A minibinder for the SAS-6 N-terminal domain

Our target is a eukaryotic protein containing the N-terminal domain of spindle assembly abnormal protein 6 (SAS-6).

Target sequence: MFNNGINGNTDELLDPSLNEGHRIVYDREIPLELRVMGSSCPPPPPPPVDVGTLEAIRCKVMILGENENSFKHCRVELTSENDIFFHYTHSLDEMQFREVQEEQKLMIEFSEYVNVFIKMCNSCIAEPHAFLGVLVMTRDGTARLDFVQNMEYKFIELLSAEFIASPEEIIKQQITYR

We start from this 76-residue helical binder: SRKRRIIEEYIKAATWEELERIVERYPIPITYEDLYEVFLEEHGGNEEAARYIARNLLLIINYAARQVEKKRRRRN

The two are predicted to dock like this:
């Protein structure tokens, strides 16, 4: 029952999301489409069978830093009420962000990343027809969360984030905490 | 048709709360085929667009229906 610091913050022992001095800046259920990328036979989707399902996924965004505009590290955790073993983690520091920024041609700086990520989550909540979050999971435990905007005449990918299935130790801690 | 009218309400709904109200008002199942036929006609026979849009709306309707059912069970 001891804290992240030795002396007595029992909430950190109860919530593994606060490990390593992170603090939560966003915690909401968002609708995400969950897709599992099969092994060698990704079916061309027969439309209703290949449709994933939208699930209510709890999205926690955490930072190591002063606030959402000034941080050294951010972490995003995805969990599900419907599958207690579902736990995915996205982690990003500024060096890793530079690679993401260049690859995706992002017109934002690292200090803006957390607010943009939260904006994407909130858009999926507020405008179901216009914004869709798709989590594509693979057998090797990697996943990619794609935020997309449905324009009337085209489909635009706005932001992608790389996730990893959390280590078994973290999943056990989260299950105990729930 | 009655299903066509219900589908038009789903298309016009802007928020999850509005979608959930439609589910509660009309507990008739809407299938992919119902949606596909509407969007195929609206897009002049463009099958790719009809499949894409019908798929997306089906996801939204089914999610709203699960949320309504979940909330009803919690109230009981």
């Amino acid at each position: 029952m001891f804290n992240n610091g030795i002396n007595g913050n029992t909430d950190e022992l109860l919530d593994p999301s606060l490990n390593e001095g992170h603090r939560i800046v966003y915690d909401r259920e968002i609708p995400l489409e969950l897709r599992v990328m099969g092994s060698s036979c990704p079916p061309p989707p027969p439309p209703p069978v290949d449709v994933g399902t939208l699930e209510a996924i709890r999205c926690k965004v955490m930072i190591l830093g002063e606030n959402e505009n000034s941080f050294k590290h951010c972490r995003v955790e995805l969990t599900s009420e419907n599958d207690i073993f579902f736990h995915y983690t996205h982690s990003l520091d500024e060096m890793q962000f530079r690679e993401v920024q260049e690859e995706q041609k992002l017109m934002i700086e690292f200090s803006e990343y957390v607010n943009v990520f939260i904006k994407m989550c909130n858009s999926c909540i507020a405008e179901p027809h216009a914004f869709l979050g798709v989590l594509v999971m693979t057998r090797d435990g990697t996943a990619r969360l794609d935020f997309v905007q449905n324009m009337e005449y085209k489909f635009i990918e706005l932001l992608s984030a790389e996730f990893i299935a959390s280590p078994e130790e973290i999943i056990k801690q989260q299950i105990t905490y729930r | 048709s009655r299903k066509r009218r219900i589908i038009e309400e789903y298309i016009k709904a802007a928020t999850w709360e509005e979608l959930e109200r439609i589910v509660e008002r009309y507990p008739i199942p809407i299938t992919y085929e119902d949606l596909y036929e509407v969007f195929l006609e609206e897009h002049g026979g463009n099958e790719e667009a009809a499949r894409y849009i019908a798929r997306n709306l089906l996801l939204i309707i089914n999610y709203a229906a699960r949320q309504v059912e979940k909330k009803r069970r919690r109230r009981n």

The site on the target combines strands, including Pro31, Glu33, Leu54, Asn150 and Phe155, with a helix ending in a loop around Pro128 and His129. The binder meets it mainly with its fourth helix and with Trp16 from its second. All structures and outcomes here are computed, not measured. Each trial alters the best design so far, which we call the parent sequence.

Trial 1. We change the binder's Tyr52 to Asn and Ile60 to Phe. Per the model, this probably lowers affinity. Tyr52 rests on the target's Phe155, whereas the smaller Asn finds no lasting partner. Position 60 leaves the target's Pro128 and His129 for Val36, Met137, Thr138 and Arg139, as the binder docks differently. Either change could be responsible, and we keep neither.

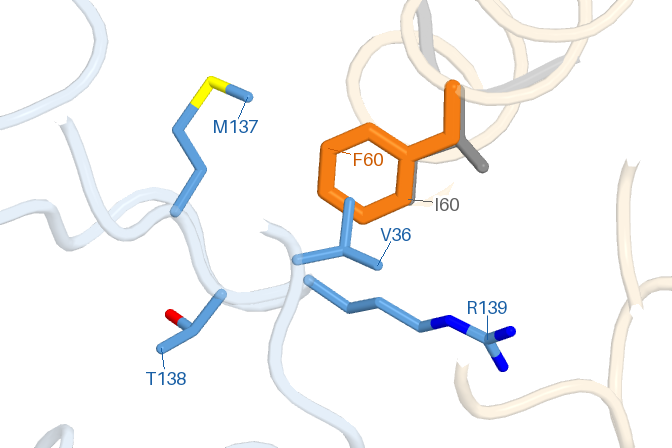
Ile60 to Phe, with the old binder laid onto the new pose near target Val36, Met137, Thr138 and Arg139 (old side chain gray, new orange, target blue). The close-ups each come from a single predicted structure, whose polar contacts are dashed; a bond that most other predictions lack is treated as absent in the text.

Trial 2. The binder with Tyr52 to His, Ile60 to Leu and Tyr63 to Phe is predicted to bind more avidly than the parent sequence. His52 still meets the target's Phe155, but also lies along Glu152 to Lys154 and hydrogen-bonds to Asn150 and the Glu152 backbone. Leu60 stays on Pro128 and His129, and Phe63 on Pro31 and Leu54 to Ala56. The polar ring of histidine is a plausible source of the gain, though we cannot separate the changes. All three carry forward.

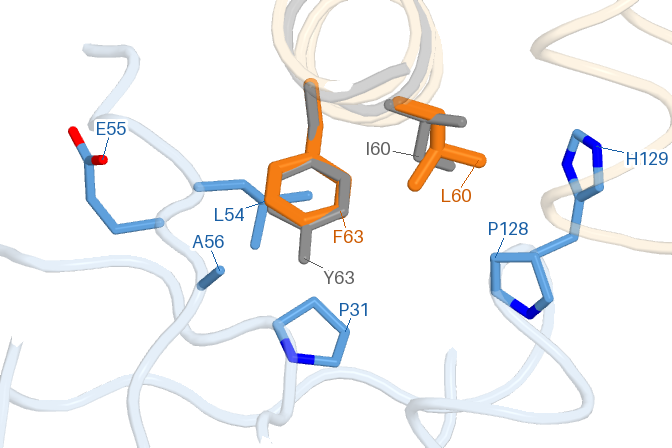
Tyr63 to Phe and Ile60 to Leu, with target Pro31, Leu54, Glu55, Ala56, Pro128 and His129.

Trial 3. We change the binder's Ile28 to Val, Ile53 to Asp and Asn56 to Tyr. Relative to the parent sequence, the prediction seems to favor complex formation. Asn56 packs only on the target's Phe155, while Tyr also reaches Pro128, His129, Leu132 and Asn150 and hydrogen-bonds to the Pro128 backbone. That broader fit likely outweighs losing position 53's contact with Glu152 and a salt bridge from binder Lys70 to target Glu29. Position 28 stays off the interface. This becomes the parent sequence.

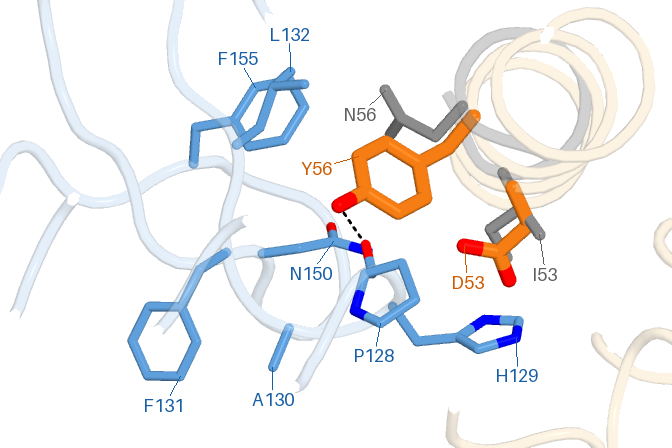
Asn56 to Tyr and Ile53 to Asp, with target Pro128 to Leu132, Asn150 and Phe155.

Trial 4. We return the binder's Tyr56 to Asn and Phe63 to Tyr. The model suggests a large drop in affinity. No reliable complex emerges, so we have only the old contacts to reason from. Asn probably cannot span the target's Pro128 and Phe155 as Tyr56 does. Yet the starting design docks with both restored residues, so context evidently matters. We keep the parent sequence.

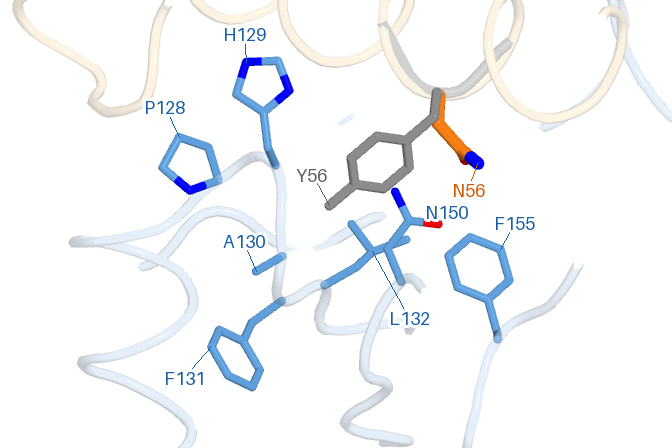
Tyr56 to Asn, laid onto the earlier pose, with target Pro128 to Leu132, Asn150 and Phe155.

Trial 5. With Ala14 to Glu, Asn46 to Arg and Arg66 to His, the binder should, by prediction, bind far less avidly. Its placement becomes uncertain. Histidine may be too short to preserve Arg66's hydrogen bond to the target's Leu54 backbone, and Glu14 puts a negative charge near the target's Glu127. Asn46 has no stable contact to lose. We discard the set.

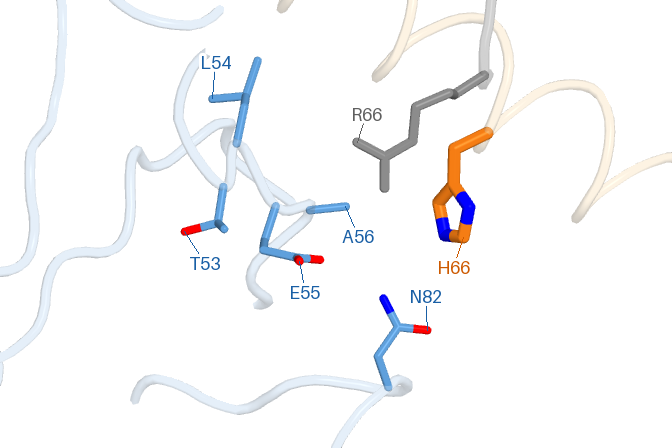
Arg66 to His, with target Thr53 to Ala56 and Asn82.

Trial 6. Changing the binder's His52 to Phe and Leu59 to Ile seems, in the model, to strongly disfavor complex formation. No convincing arrangement appears. The Phe side chain cannot reproduce histidine's hydrogen bond to the target's Asn150, and Ile, branching nearer the backbone, may fit differently against Gly52 to Leu54. Neither change is retained.

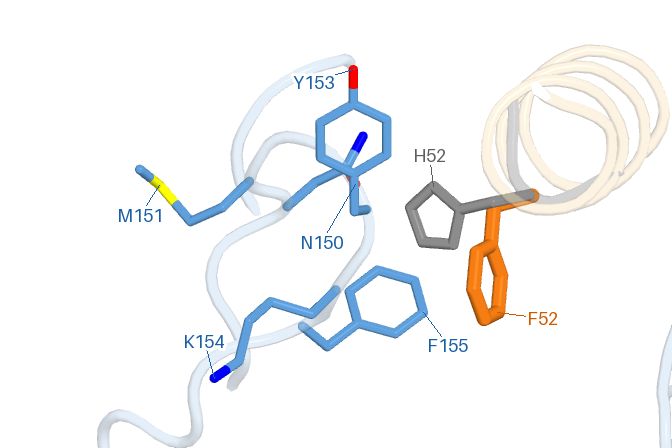
His52 to Phe, laid onto the earlier pose, with target Asn150, Met151 and Tyr153 to Phe155.

Trial 7. We change the binder's Trp16 to Leu, Leu19 to Ile and His52 to Tyr. Per the model, affinity probably falls sharply, and the docking is unresolved. Trp16 covers the target's Pro31, Leu54, Ile125 and Pro128 and hydrogen-bonds to the Cys124 backbone. Leucine offers less surface and no side-chain donor. Leu19's fit on Pro128 and His52's bond to Asn150 are also at stake, so the parent sequence stays without a single culprit identified.

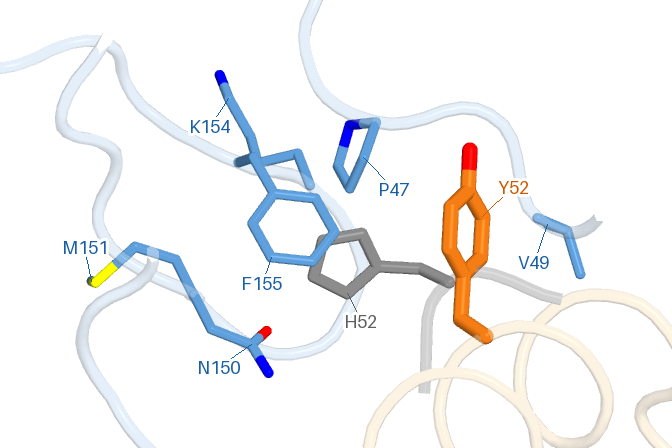
His52 to Tyr, with target Pro47, Val49, Asn150, Met151, Lys154 and Phe155.

Trial 8. The binder with Thr15 to Tyr, Arg51 to His and Leu59 to His is expected to bind much less avidly. We obtain no trustworthy complex. Thr15 and Arg51 only graze the target, whereas Leu59 sits against its Gly52 to Leu54, where a polar ring may be unwelcome. We drop all three changes.

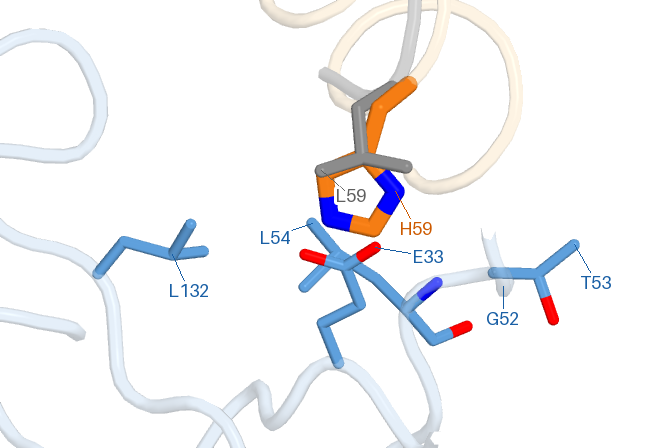
Leu59 to His, laid onto the earlier pose, with target Glu33, Gly52 to Leu54 and Leu132.

Trial 9. We change the binder's Leu19 to Ile, Ala49 to Lys and Leu59 to Phe. Relative to the parent sequence, this is predicted to disfavor complex formation heavily. The model cannot place the binder with confidence. Phe59 may crowd the target's strand at Leu54, Lys49 adds bulk and charge beside Tyr153, and Ile19 reshapes a contact with Pro128. Nothing carries forward.

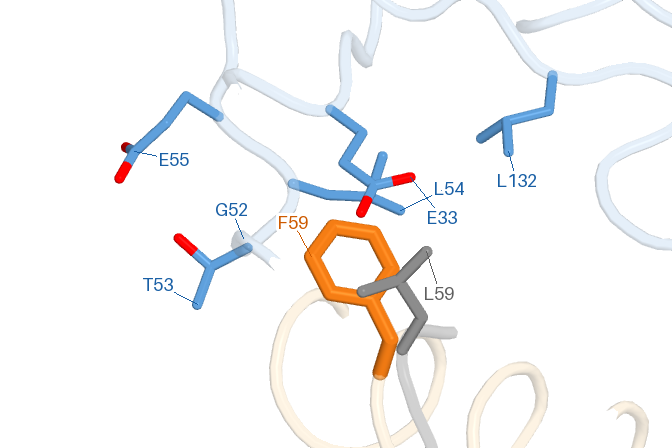
Leu59 to Phe, laid onto the earlier pose, with target Glu33, Gly52 to Glu55 and Leu132.

Trial 10. Changing the binder's Ala14 to Leu and Lys70 to Ala probably lowers affinity greatly, according to the model. Again there is no dependable docking. Ala70 cannot form lysine's salt bridge to the target's Glu81, and Leu14 may be too bulky where alanine just brushes Ala126 to His129. The parent sequence stands.

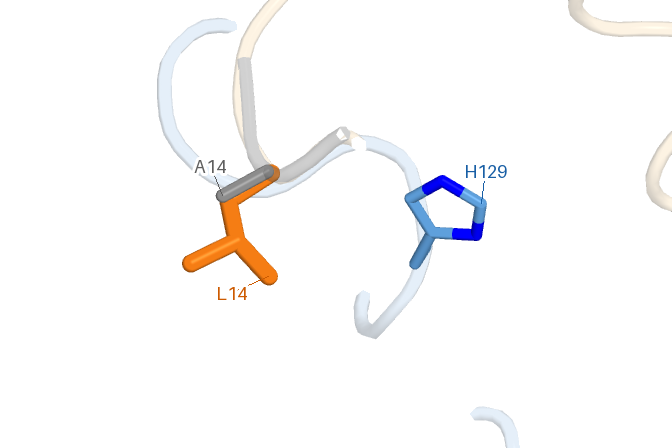
Ala14 to Leu, laid onto the earlier pose, with target His129.

Trial 11. The binder with Ala14 to Ser and Asp53 to Asn is predicted to bind more avidly than the parent sequence. Ser14 touches the target as lightly as alanine does. Asp53 has no steady partner, but Asn hydrogen-bonds to the target's Glu152 backbone and removes a negative charge near that glutamate, which may explain the gain. The binder's His43 also comes to rest on Tyr153, and its Tyr56 adds a hydrogen bond to the Phe131 backbone. We adopt both changes.

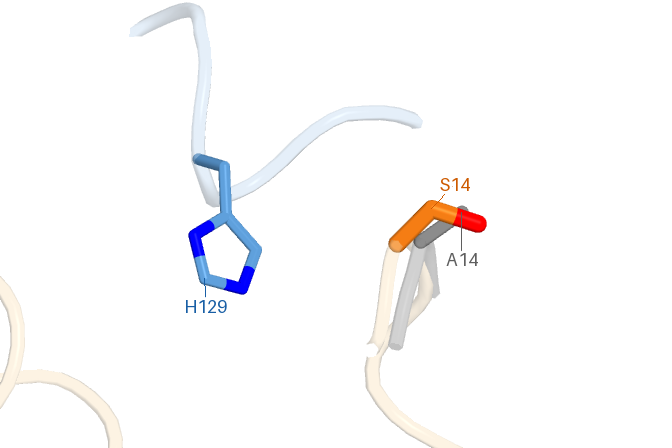
Ala14 to Ser, with target His129.

Trial 12. We change the binder's Tyr32 to Glu, Leu60 to Arg and Phe63 to Tyr. In the model, this seems to disfavor complex formation. Position 32 remains unengaged, and positions 60 and 63 keep their partners, so those contacts explain little. Elsewhere, backbone bonding to the target's His129 shifts from binder Tyr10 and Ala13 to Ser14, and His52 loses its bond to the Met151 backbone. More polar side chains at 60 and 63 may seat the helix less well. We keep the parent sequence.

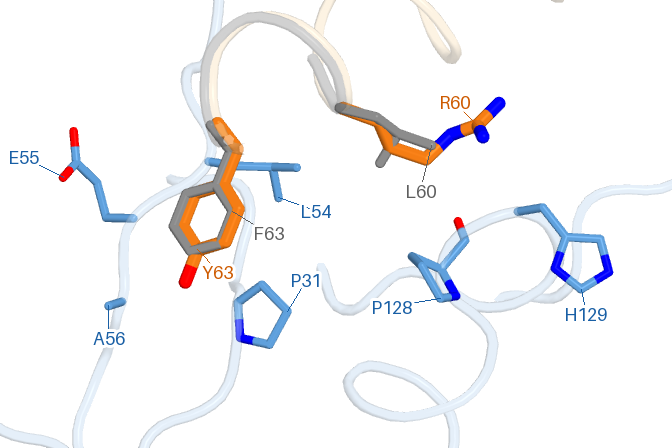
Phe63 to Tyr and Leu60 to Arg, with target Pro31, Leu54 to Ala56, Pro128 and His129.

Trial 13. We change the binder's Tyr32 to Phe and Tyr56 to Trp. Per the model, this probably cuts affinity substantially. Phe32 merely skims the target's Pro48. Trp56 keeps the hydrogen bond to the Pro128 backbone and now lies against Ala130 and Phe131, but loses the bond to Phe131 and the packing on Pro128 and Phe155. The larger ring appears to suit this space poorly, and we reject the pair.

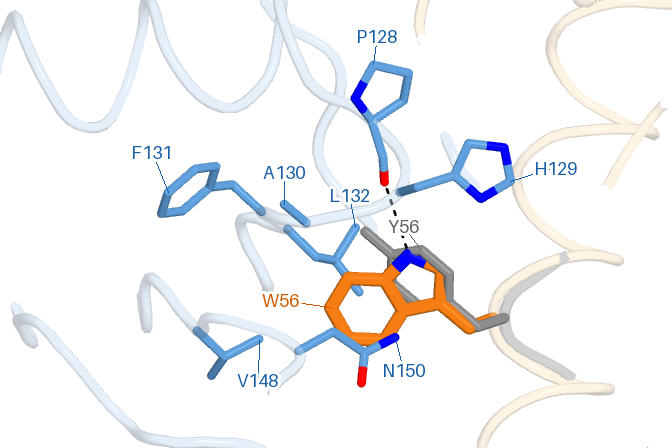
Tyr56 to Trp, with target Pro128 to Leu132, Val148 and Asn150.

Trial 14. With Ala13 to Leu, Arg55 to Gln and Arg74 to His, the binder is expected to bind less avidly. Gln55 still packs on the target's Val51 and avoids the like charge of Arg35, but gives up the salt bridge to Glu33. His74 loses the bridge to Glu81, and backbone bonding to His129 again moves from binder positions 10 and 13 to Ser14. The lost charge pairs are a likely cause. The parent sequence remains.

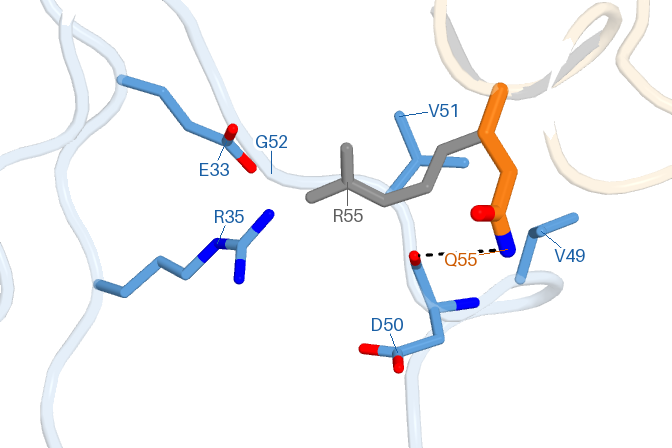
Arg55 to Gln, with target Glu33, Arg35 and Val49 to Gly52.

Trial 15. We change the binder's Asn46 to His, Arg51 to Lys and Leu59 to Pro. Relative to the parent sequence, predicted complex formation seems about unaffected. His46 settles on the target's Tyr153, while position 51 stays free. Pro59 keeps Leu54 but trades Glu33 and Thr53 for Val51 and Gly52. Binder Leu58 gains Val51, Arg55 loses its salt bridge, and backbone bonding to His129 passes to Ser14. Gains may offset losses, although proline usually strains a helix. We do not adopt these changes.

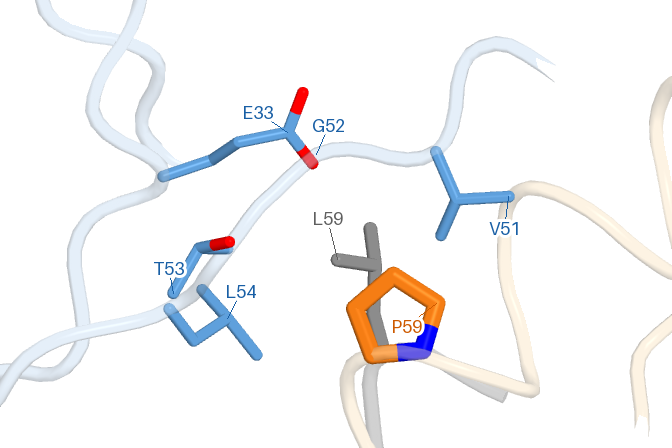
Leu59 to Pro, with target Glu33 and Val51 to Leu54.

The best design is the one from trial 11, with a confidently modelled interface and much stronger predicted binding than the start: SRKRRIIEEYIKASTWEELERIVERYPVPITYEDLYEVFLEEHGGNEEAARHNARYLLLLINFAARQVEKKRRRRN

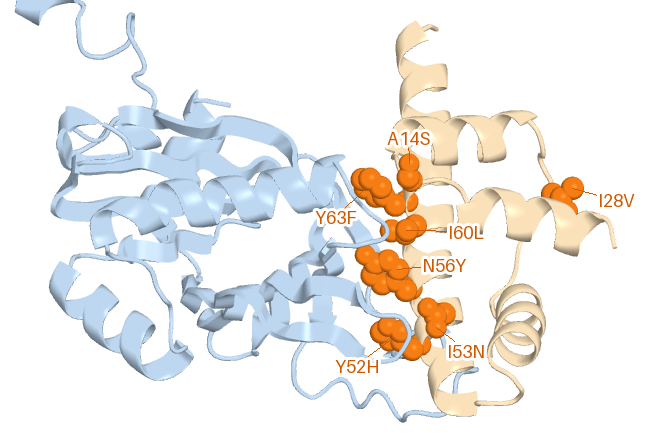
The final complex, with the target pale blue, the binder pale orange and side chains that differ from the start as orange spheres.

So what does this target want? Our changes always come in groups, so each preference is an inference. The predictions favor a nonpolar core on the binder: Trp16 and Phe63 over the target's Pro31 and Leu54, Leu59 against Leu54, and Leu60 on Pro128 and His129. They favor Tyr56 reaching from that loop to Phe155, with His52 and Asn53 hydrogen-bonding along Asn150 to Glu152. Around the edge, they favor a small residue at 14, backbone bonds to His129, Arg66 reaching the Leu54 backbone, Arg55 paired with Glu33, and Lys70 and Arg74 paired with Glu81.

They argue against shrinking Trp16, replacing His52, putting Asn or Trp at 56, or stripping away those positive charges. Ile, His or Phe at 59, and Phe or Arg at 60, also appear only in designs with weaker predicted binding.